Edits to a helical minibinder against a blue copper domain protein

A surface made largely of asparagine and glycine loops gives a binder little nonpolar area to bury, and its side-chain amides and exposed backbone can hydrogen-bond to water as readily as to a protein. That was the problem posed by this site on a blue (type 1) copper domain-containing protein from Gemmatimonadota. All structures and binding effects described here were predicted from computer-generated interfaces, and none was measured.

Target sequence: MRTTTFTPVAASLLVLAACGGSSVTGTSNTPPQPTGTPVMSATVSVQNNFFDPATVLLASGGTITWNWVGSGHSVTASGSPALPASTGSLTKNAPFSLGPVVFAAAGTYQYYCTVHGVAGTYGGGNMTGAIFVR

Starting minibinder, 83 residues: SRLVREIKRLLKRIAKKFPKESRELVKYVIRAVRRAIKSGKSERFLRNVIEMLRDVLARAKNPEQFPRYERNIERFIENWLAQ

The predicted pose of the binder on its target:
Amino acid sequence: MRTTTFTPVAASLLVLAACGGSSVTGTSNTPPQPTGTPVMSATVSVQNNFFDPATVLLASGGTITWNWVGSGHSVTASGSPALPASTGSLTKNAPFSLGPVVFAAAGTYQYYCTVHGVAGTYGGGNMTGAIFVR
Amino acid sequence: SRLVREIKRLLKRIAKKFPKESRELVKYVIRAVRRAIKSGKSERFLRNVIEMLRDVLARAKNPEQFPRYERNIERFIENWLAQ
């Protein structure tokens, strides 16, 4: 006889609330923290079927430009905080550029392609990316 | 699985079209697919590989264009492995 009654709901909510100051999108994988000095600008290539680089460490007030070299991809916020600019759910085809987009507020901004990734995920073969603004 | 069978079919077609150029890519994709299946959460990865292999067949017109598609697929797999 084993009593396996678990009530994790309250603990789960507390964990989510405690992490509320960062990206609280419920991602199944946490993007790896980039190391080094934050850059003031970066270009992310929208490839078939990945973002390159997948992560960027950006200084507050810095800019990101997404350049499409592939086709059929969106840049869509994966939870909060939302990207300062995005393609929403719309896919774009090369050649196309989004940006320069200014990131004023510190935080971790996750995004994905609506066709080749899943909102709330990072990695695992999903087309996902992250901007770490400090 | 159905996705693995499709990948094998596409690799055979690529190997016919680009017999010298595709040798290393075929080996690399097979190894990556095996790793993905072992992980237990592979469907999104396999579907993306399928689309990229279809793109090679549809868009690479000659052997000189093949290295661009090969490198794109290799970088996708490297990005996945780094996750």

The binder met the target mainly through its third and fourth helices. On helix 3, Asn48 and Glu51 hydrogen-bonded to the target's Asn49 and His116, while Met52 rested against the target's own Asn48. On helix 4, Arg75, Phe76 and Asn79 gathered around target Phe50, and Trp80 covered target Gly124 and Gly125. A script chose the edits, applying each set to the best binder so far, here called the parent sequence.

When Lys41Arg was introduced into the binder, predicted binding weakened. The lysine, in the loop before helix 3, had only grazed target Gly124. Arginine kept the positive charge, but the design could not be placed reliably on the target, so the contacts left the loss unexplained.

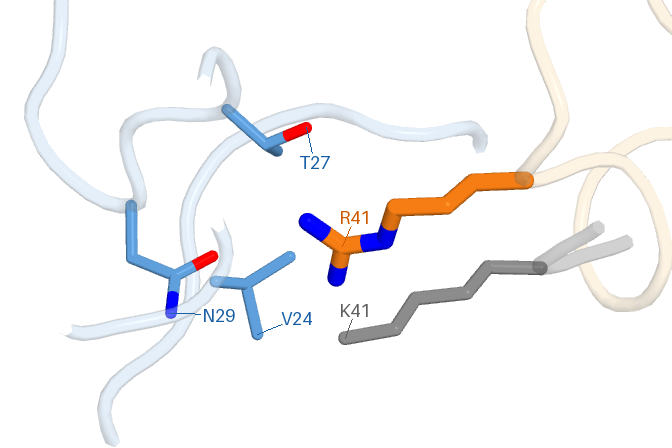
Lys41Arg near target Val24, Thr27 and Asn29, with the old side chain gray, the new one orange and the target's residues blue. Dashes in these pictures mark polar contacts in a single prediction; only those that persist from model to model count as bonds in the text.

For Arg44Lys + Asp55Asn + Arg75Thr, the computed call was that binding went down. Binder Arg44 had hydrogen-bonded to the backbone of target Val115 and leaned on His116 and Asn126, while binder Asp55 skimmed target Asn48. Arg75 had lain against target Phe50 and formed a salt bridge with target Asp52. A short, neutral threonine could not supply that bridge, a plausible cost, though there was no dependable pose and the edits were not separated.

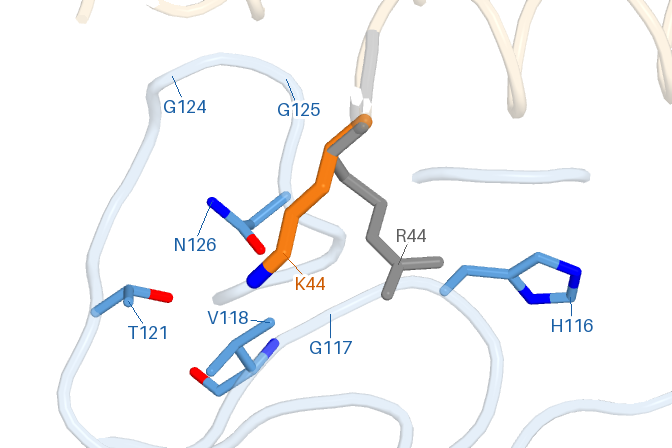
Arg44Lys, overlaid on the parent pose near target His116, Gly125 and Asn126.

Predicted engagement of the target by the Ser42Tyr design persisted about unchanged, and the edit was not kept. Neither residue, at the start of helix 3, made lasting contact with the target. The pose shifted, however, and the contacts lost included the bond from binder Arg44 to target Val115 and the packing of binder Trp80 against target Gly125.

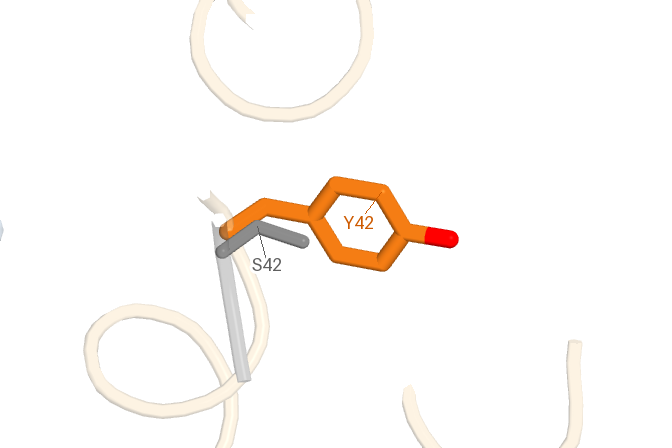
Ser42Tyr, with no target residue close enough to be drawn.

Benchmarked against the parent sequence, the Asn72Glu design ranked lower for predicted binding. This helix 4 asparagine had hydrogen-bonded to the backbone of target Asn48. Glutamate is longer, charged and lacks the amide's donor group, any of which might have spoiled that contact, but its placement was uncertain.

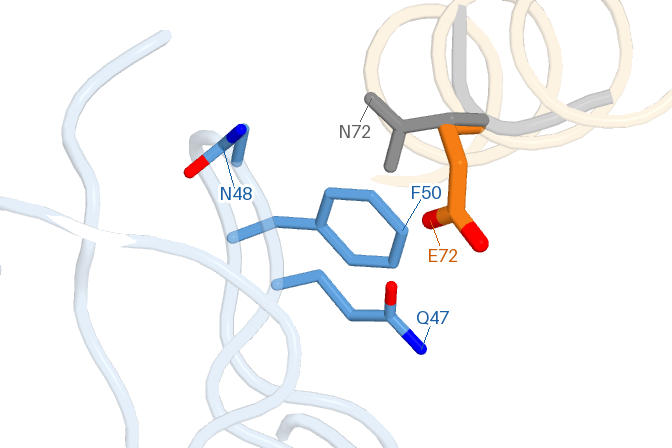
Asn72Glu, overlaid on the parent pose near target Gln47, Asn48 and Phe50.

In this binder, Arg44Gln did not appreciably alter predicted binding, and the parent sequence stayed. No trustworthy pose showed whether glutamine took over the arginine's contacts with target Val115, His116 and Asn126. The result suggested that a positive charge was dispensable at this helix 3 position.

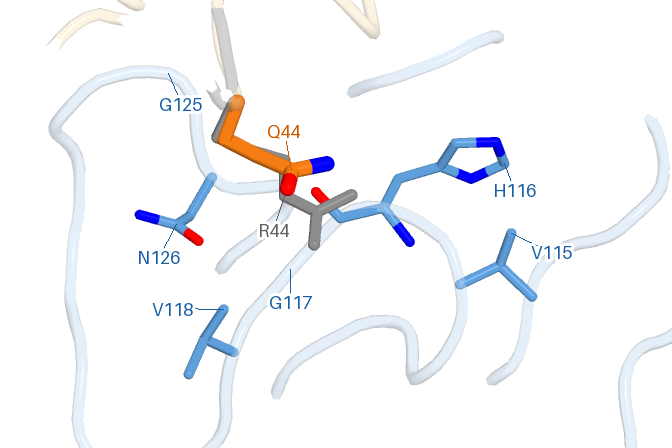
Arg44Gln, overlaid on the parent pose near target Val115, His116 and Asn126.

With Arg44His introduced, binding was predicted to weaken. A stiffer ring may have followed the target loop at Val115 and His116 less easily than arginine or glutamine could. That remained a guess, because the modelled complex was unreliable.

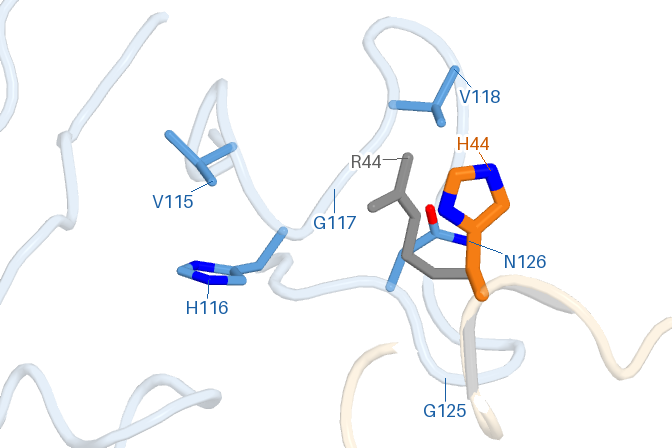
Arg44His, overlaid on the parent pose near target Val115, His116 and Asn126.

The call on Lys41Gln + Glu51His + Asn79Met was a fall in predicted binding. The edits replaced the binder's glancing contact with target Gly124, the carboxylate that bonded to target Asn49 and His116, and an amide lying on target Phe50. Losing the carboxylate was a reasonable suspect, but with simultaneous edits and no settled pose, the blame could not be assigned.

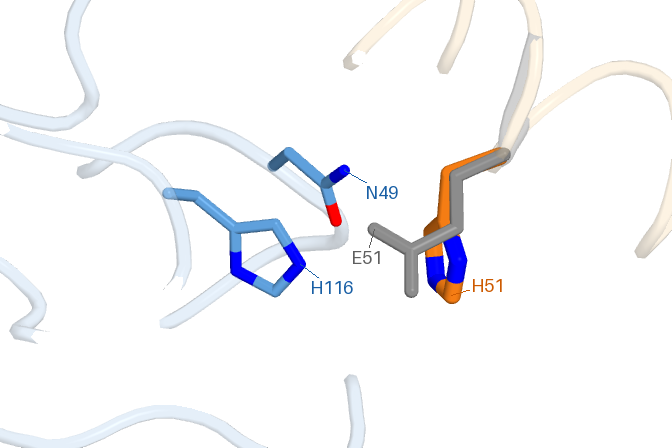
Glu51His, overlaid on the parent pose near target Asn49 and His116.

Engagement by the Glu51Gln + Phe76Tyr + Gln83Tyr design waned in the prediction. Binder position 51 lost its charge, and the ring lying on target Asn49 and Phe50 gained a hydroxyl. A bulky aromatic also replaced the terminal glutamine, which had touched target Gly123 and bonded to the backbone of Gly124. Any of these could have mattered, and the new contacts could not be established.

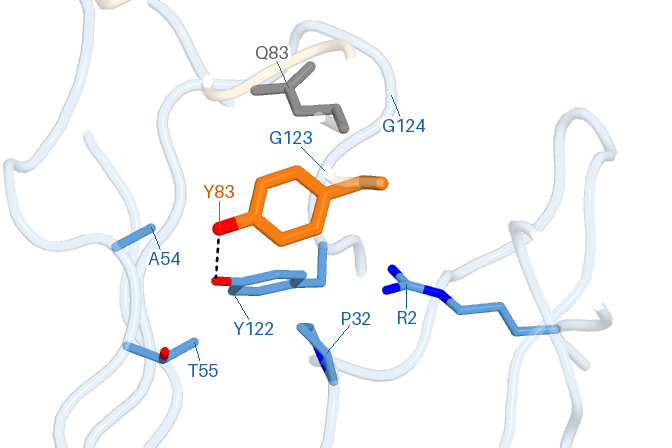
Gln83Tyr near target Tyr122, Gly123 and Gly124.

Compared with the parent sequence, Arg44Ile + Phe76Glu + Trp80Tyr ranked lower for computed binding. Isoleucine could not repeat the arginine's side-chain bond to target Val115, and tyrosine offered target Gly124 and Gly125 a smaller ring. Glutamate put a charge where phenylalanine had covered target Asn49 and Phe50. Burying a charge is usually costly, although no credible pose showed whether that happened here.

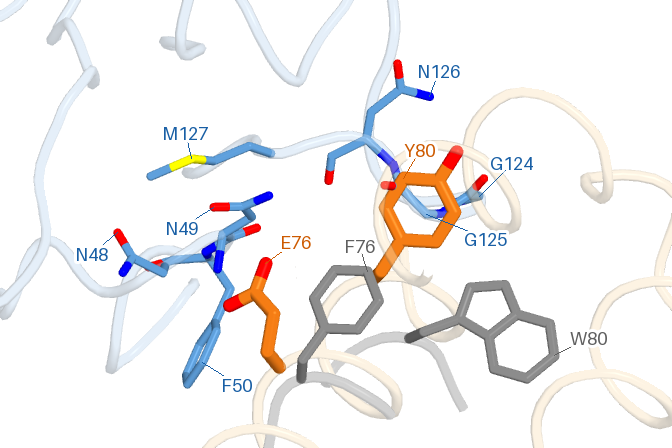
Phe76Glu + Trp80Tyr, overlaid on the parent pose near target Asn49, Phe50, Gly124 and Gly125.

In this binder, Met52Leu greatly boosted predicted binding, and the design became the parent sequence. Methionine had rested on target Asn48 alone, whereas leucine lay against both Asn48 and Asn49. Binder Asn72 also gained packing against target Asn48, while binder Arg44 came off target His116. Leucine is branched and has fewer rotatable bonds than methionine, so it probably gave the paired asparagines a firmer, better-shaped surface on helix 3.

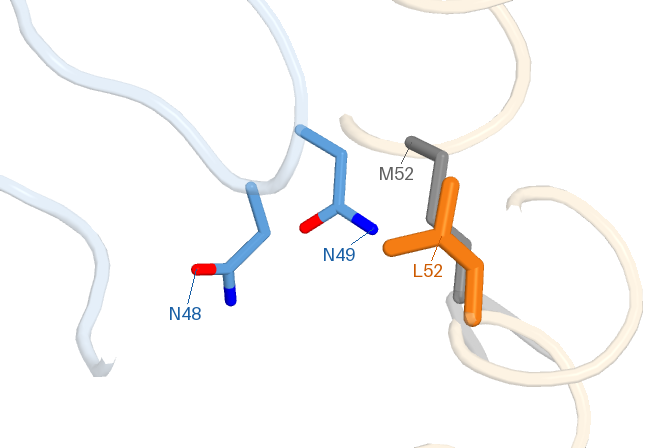
Met52Leu beside target Asn48 and Asn49.

When Asn72Glu was introduced into this new parent sequence, modelled binding weakened. Asparagine had both packed against target Asn48 and bonded to its backbone. Glutamate still hydrogen-bonded to that residue, but gave up the backbone bond and the packing. The particular geometry of the shorter amide apparently mattered more than simply having a hydrogen bond.

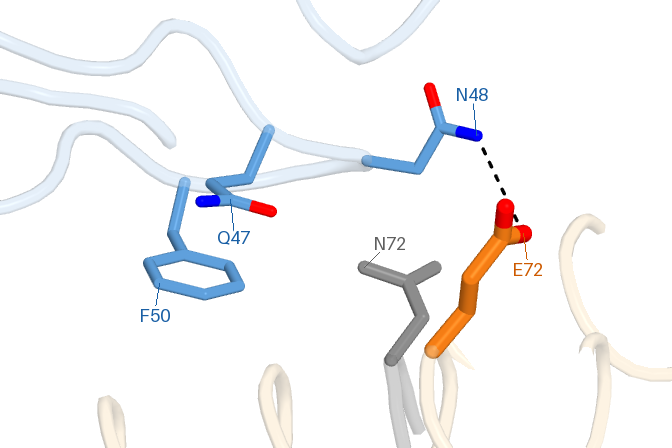
Asn72Glu near target Gln47, Asn48 and Phe50.

For Asp55Ser + Arg75Leu + Gln83Glu, the prediction was that binding went sharply down. Binder Asp55 had scarcely reached target Asn48, but Arg75 had engaged target Phe50 and Asp52, and Gln83 had met target Gly123 and Gly124. No clear pose emerged. Another loss on replacing Arg75 hinted that its long, cationic side chain was useful, although other edits accompanied it both times.

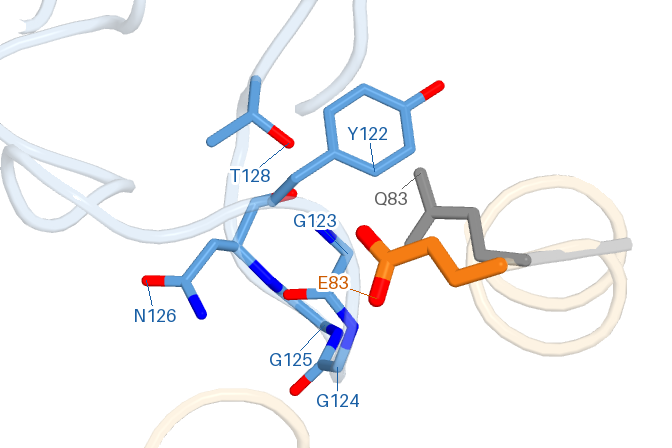
Gln83Glu, overlaid on the parent pose near target Tyr122, Gly123 and Gly124.

Predicted engagement by the Glu51Asp design intensified, and the edit was carried forward with Leu52. In the parent sequence, Glu51 had bonded to and lain against target His116, but no longer made its original bond to target Asn49. Aspartate hydrogen-bonded to both. With the same charge on a side chain one methylene shorter, it seemed to hold the carboxylate at a better distance to bridge the two target loops.

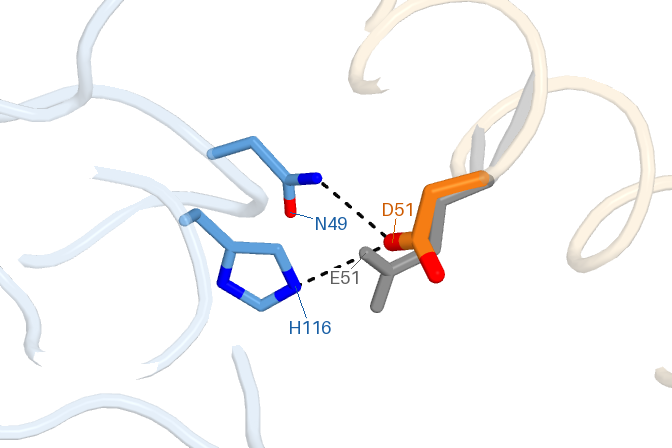
Glu51Asp near target Asn49 and His116, with the earlier binder overlaid on the edited design's pose.

Set against the parent sequence, the Trp80Tyr design ranked lower for expected binding. Tyrosine still lay over target Gly124 and Gly125, but binder Phe45 lost its contact with Gly125. Glycines leave the flat peptide backbone exposed, and the broad indole of tryptophan probably covered it better than a single ring did.

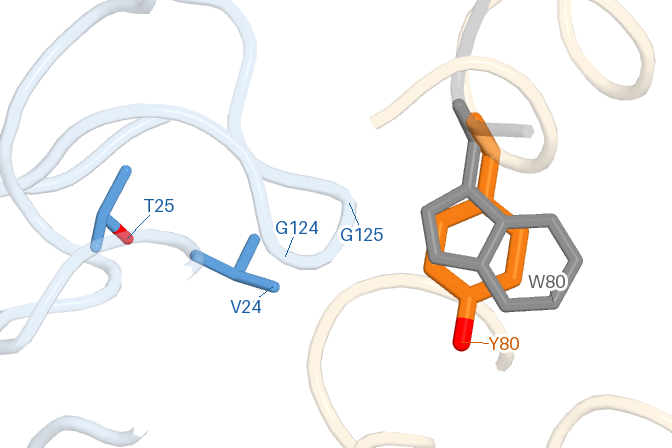
Trp80Tyr near target Val24, Thr25, Gly124 and Gly125.

In this binder, Leu81Glu severely reduced predicted binding. The leucine, near the end of helix 4, had no persistent target contact, and the edited design had no reliable pose, so the contacts did not explain the drop. A charge there may have disturbed the binder's own packing next to Trp80.

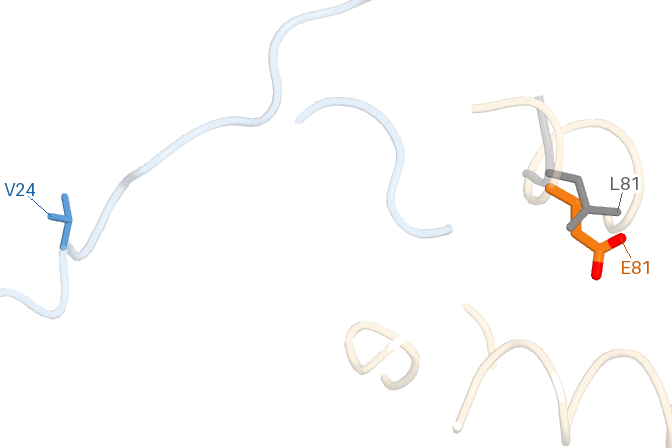
Leu81Glu near target Val24.

Once Leu52Phe was introduced, computed binding weakened greatly. Leucine had fitted against target Asn48 and Asn49, whereas the phenylalanine design could not be positioned with any certainty. Since both methionine and phenylalanine fared much worse than leucine, hydrophobicity alone seemed insufficient, and the rigid ring was probably too large for the space.

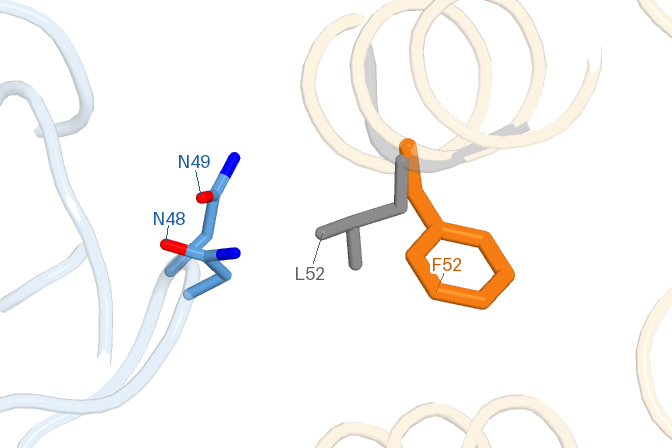
Leu52Phe, overlaid on the parent pose near target Asn48 and Asn49.

The call for Ile37Val + Lys41Arg + Arg44Gly was a large rise in predicted binding, and all three edits entered the parent sequence. Position 37, on helix 2, had no stable target contact before or after. Where Lys41 had only brushed target Gly124, Arg41 hydrogen-bonded to target Asn29 and the backbone of Gly26. Arg44 had leaned on target Asn126, and Gly44 made only faint contact with Gly124 through Asn126. Binder Phe45 exchanged its packing on target Gly125 for a backbone-to-backbone hydrogen bond with Gly124, and binder Asn48 regained packing against target Asn49.

Removing the side chain at 44 may have let helix 3 settle against the glycine loop and brought Arg41 within reach of its partners. Lys41Arg alone had been unfavorable in the starting binder, so any benefit from it appeared to depend on context, and no single edit could take the credit.

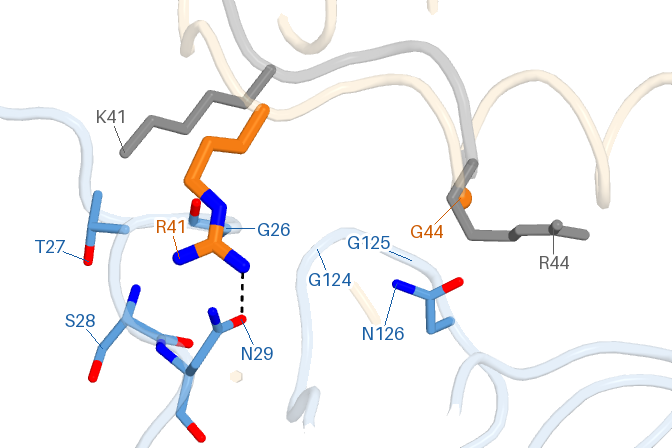
Lys41Arg + Arg44Gly near target Gly26, Asn29, Gly124, Gly125 and Asn126.

Modelled engagement by the Arg71Asp design stayed about level, and the edit was not adopted. Neither side chain at this helix 4 position held a contact with the target, which probably explained why reversing the charge was tolerated. Elsewhere, binder Arg41 gained packing against target Thr27, and binder Asn72 lost its bond to the backbone of target Asn48.

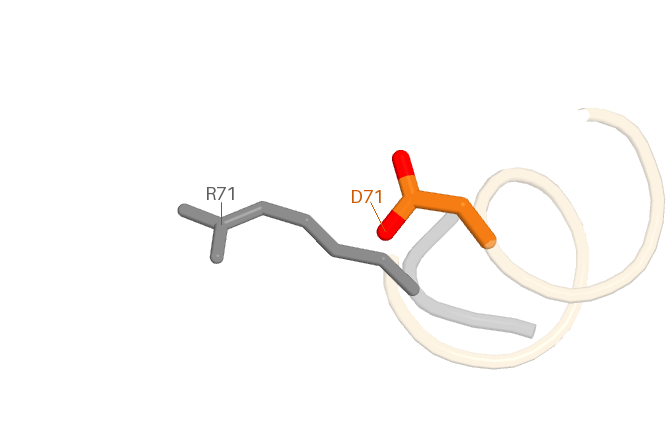
Arg71Asp, with no target residue near enough to be shown.

Benchmarked against the parent sequence that now carried Arg41 and Gly44, the Asn72Glu design ranked far lower for predicted binding. Asparagine had again supplied packing and a backbone hydrogen bond at target Asn48, and glutamate yielded no convincing pose. The same edit had lost in three backgrounds, which pointed to a local mismatch of length or charge.

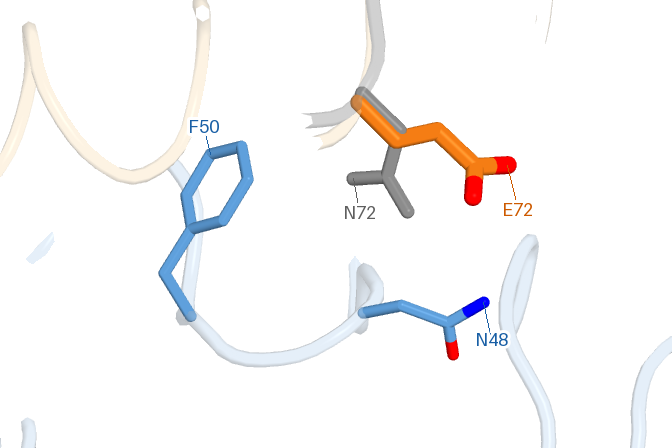
Asn72Glu, overlaid on the parent pose near target Asn48 and Phe50.

The best design overall was Ile37Val + Lys41Arg + Arg44Gly + Glu51Asp + Met52Leu. Its predicted binding was far better than that of the starting binder, and its interface was modelled with confidence.

Final sequence: SRLVREIKRLLKRIAKKFPKESRELVKYVIRAVRRAVKSGRSEGFLRNVIDLLRDVLARAKNPEQFPRYERNIERFIENWLAQ

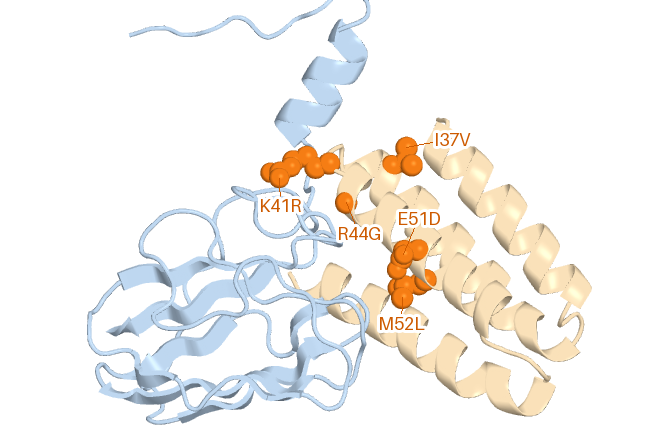
The whole final complex, with the target pale blue, the binder pale orange and the side chains that differ from the start shown as orange spheres.

The predictions favored compact, closely fitted side chains around the target's Asn48, Asn49 and His116. On the binder, that meant leucine at 52 against the asparagine pair, aspartate at 51 bridging target Asn49 and His116, and asparagine at 72 meeting the target backbone. Over the target's glycine loop they preferred tryptophan to tyrosine at binder position 80, where it finally lay on target Thr25 and Gly125. Each of these preferences was supported by a single edit.

Arginine at binder position 41, reaching target Gly26 and Asn29, was favored as part of a set with Gly44 and Val37, which also brought the backbone of binder Phe45 to target Gly124. Binder Arg75, Phe76 and Asn79 enclosed target Phe50, with Arg75 also bonding to target Gln47, but they were edited only in groups. Binder Asn48, bonded to target Asn49 and the backbones of His116 and Gly125, was never varied. The predictions argued against methionine or phenylalanine at 52, glutamate at 72, and glutamate in place of Leu81, even though that leucine held no steady contact with the target.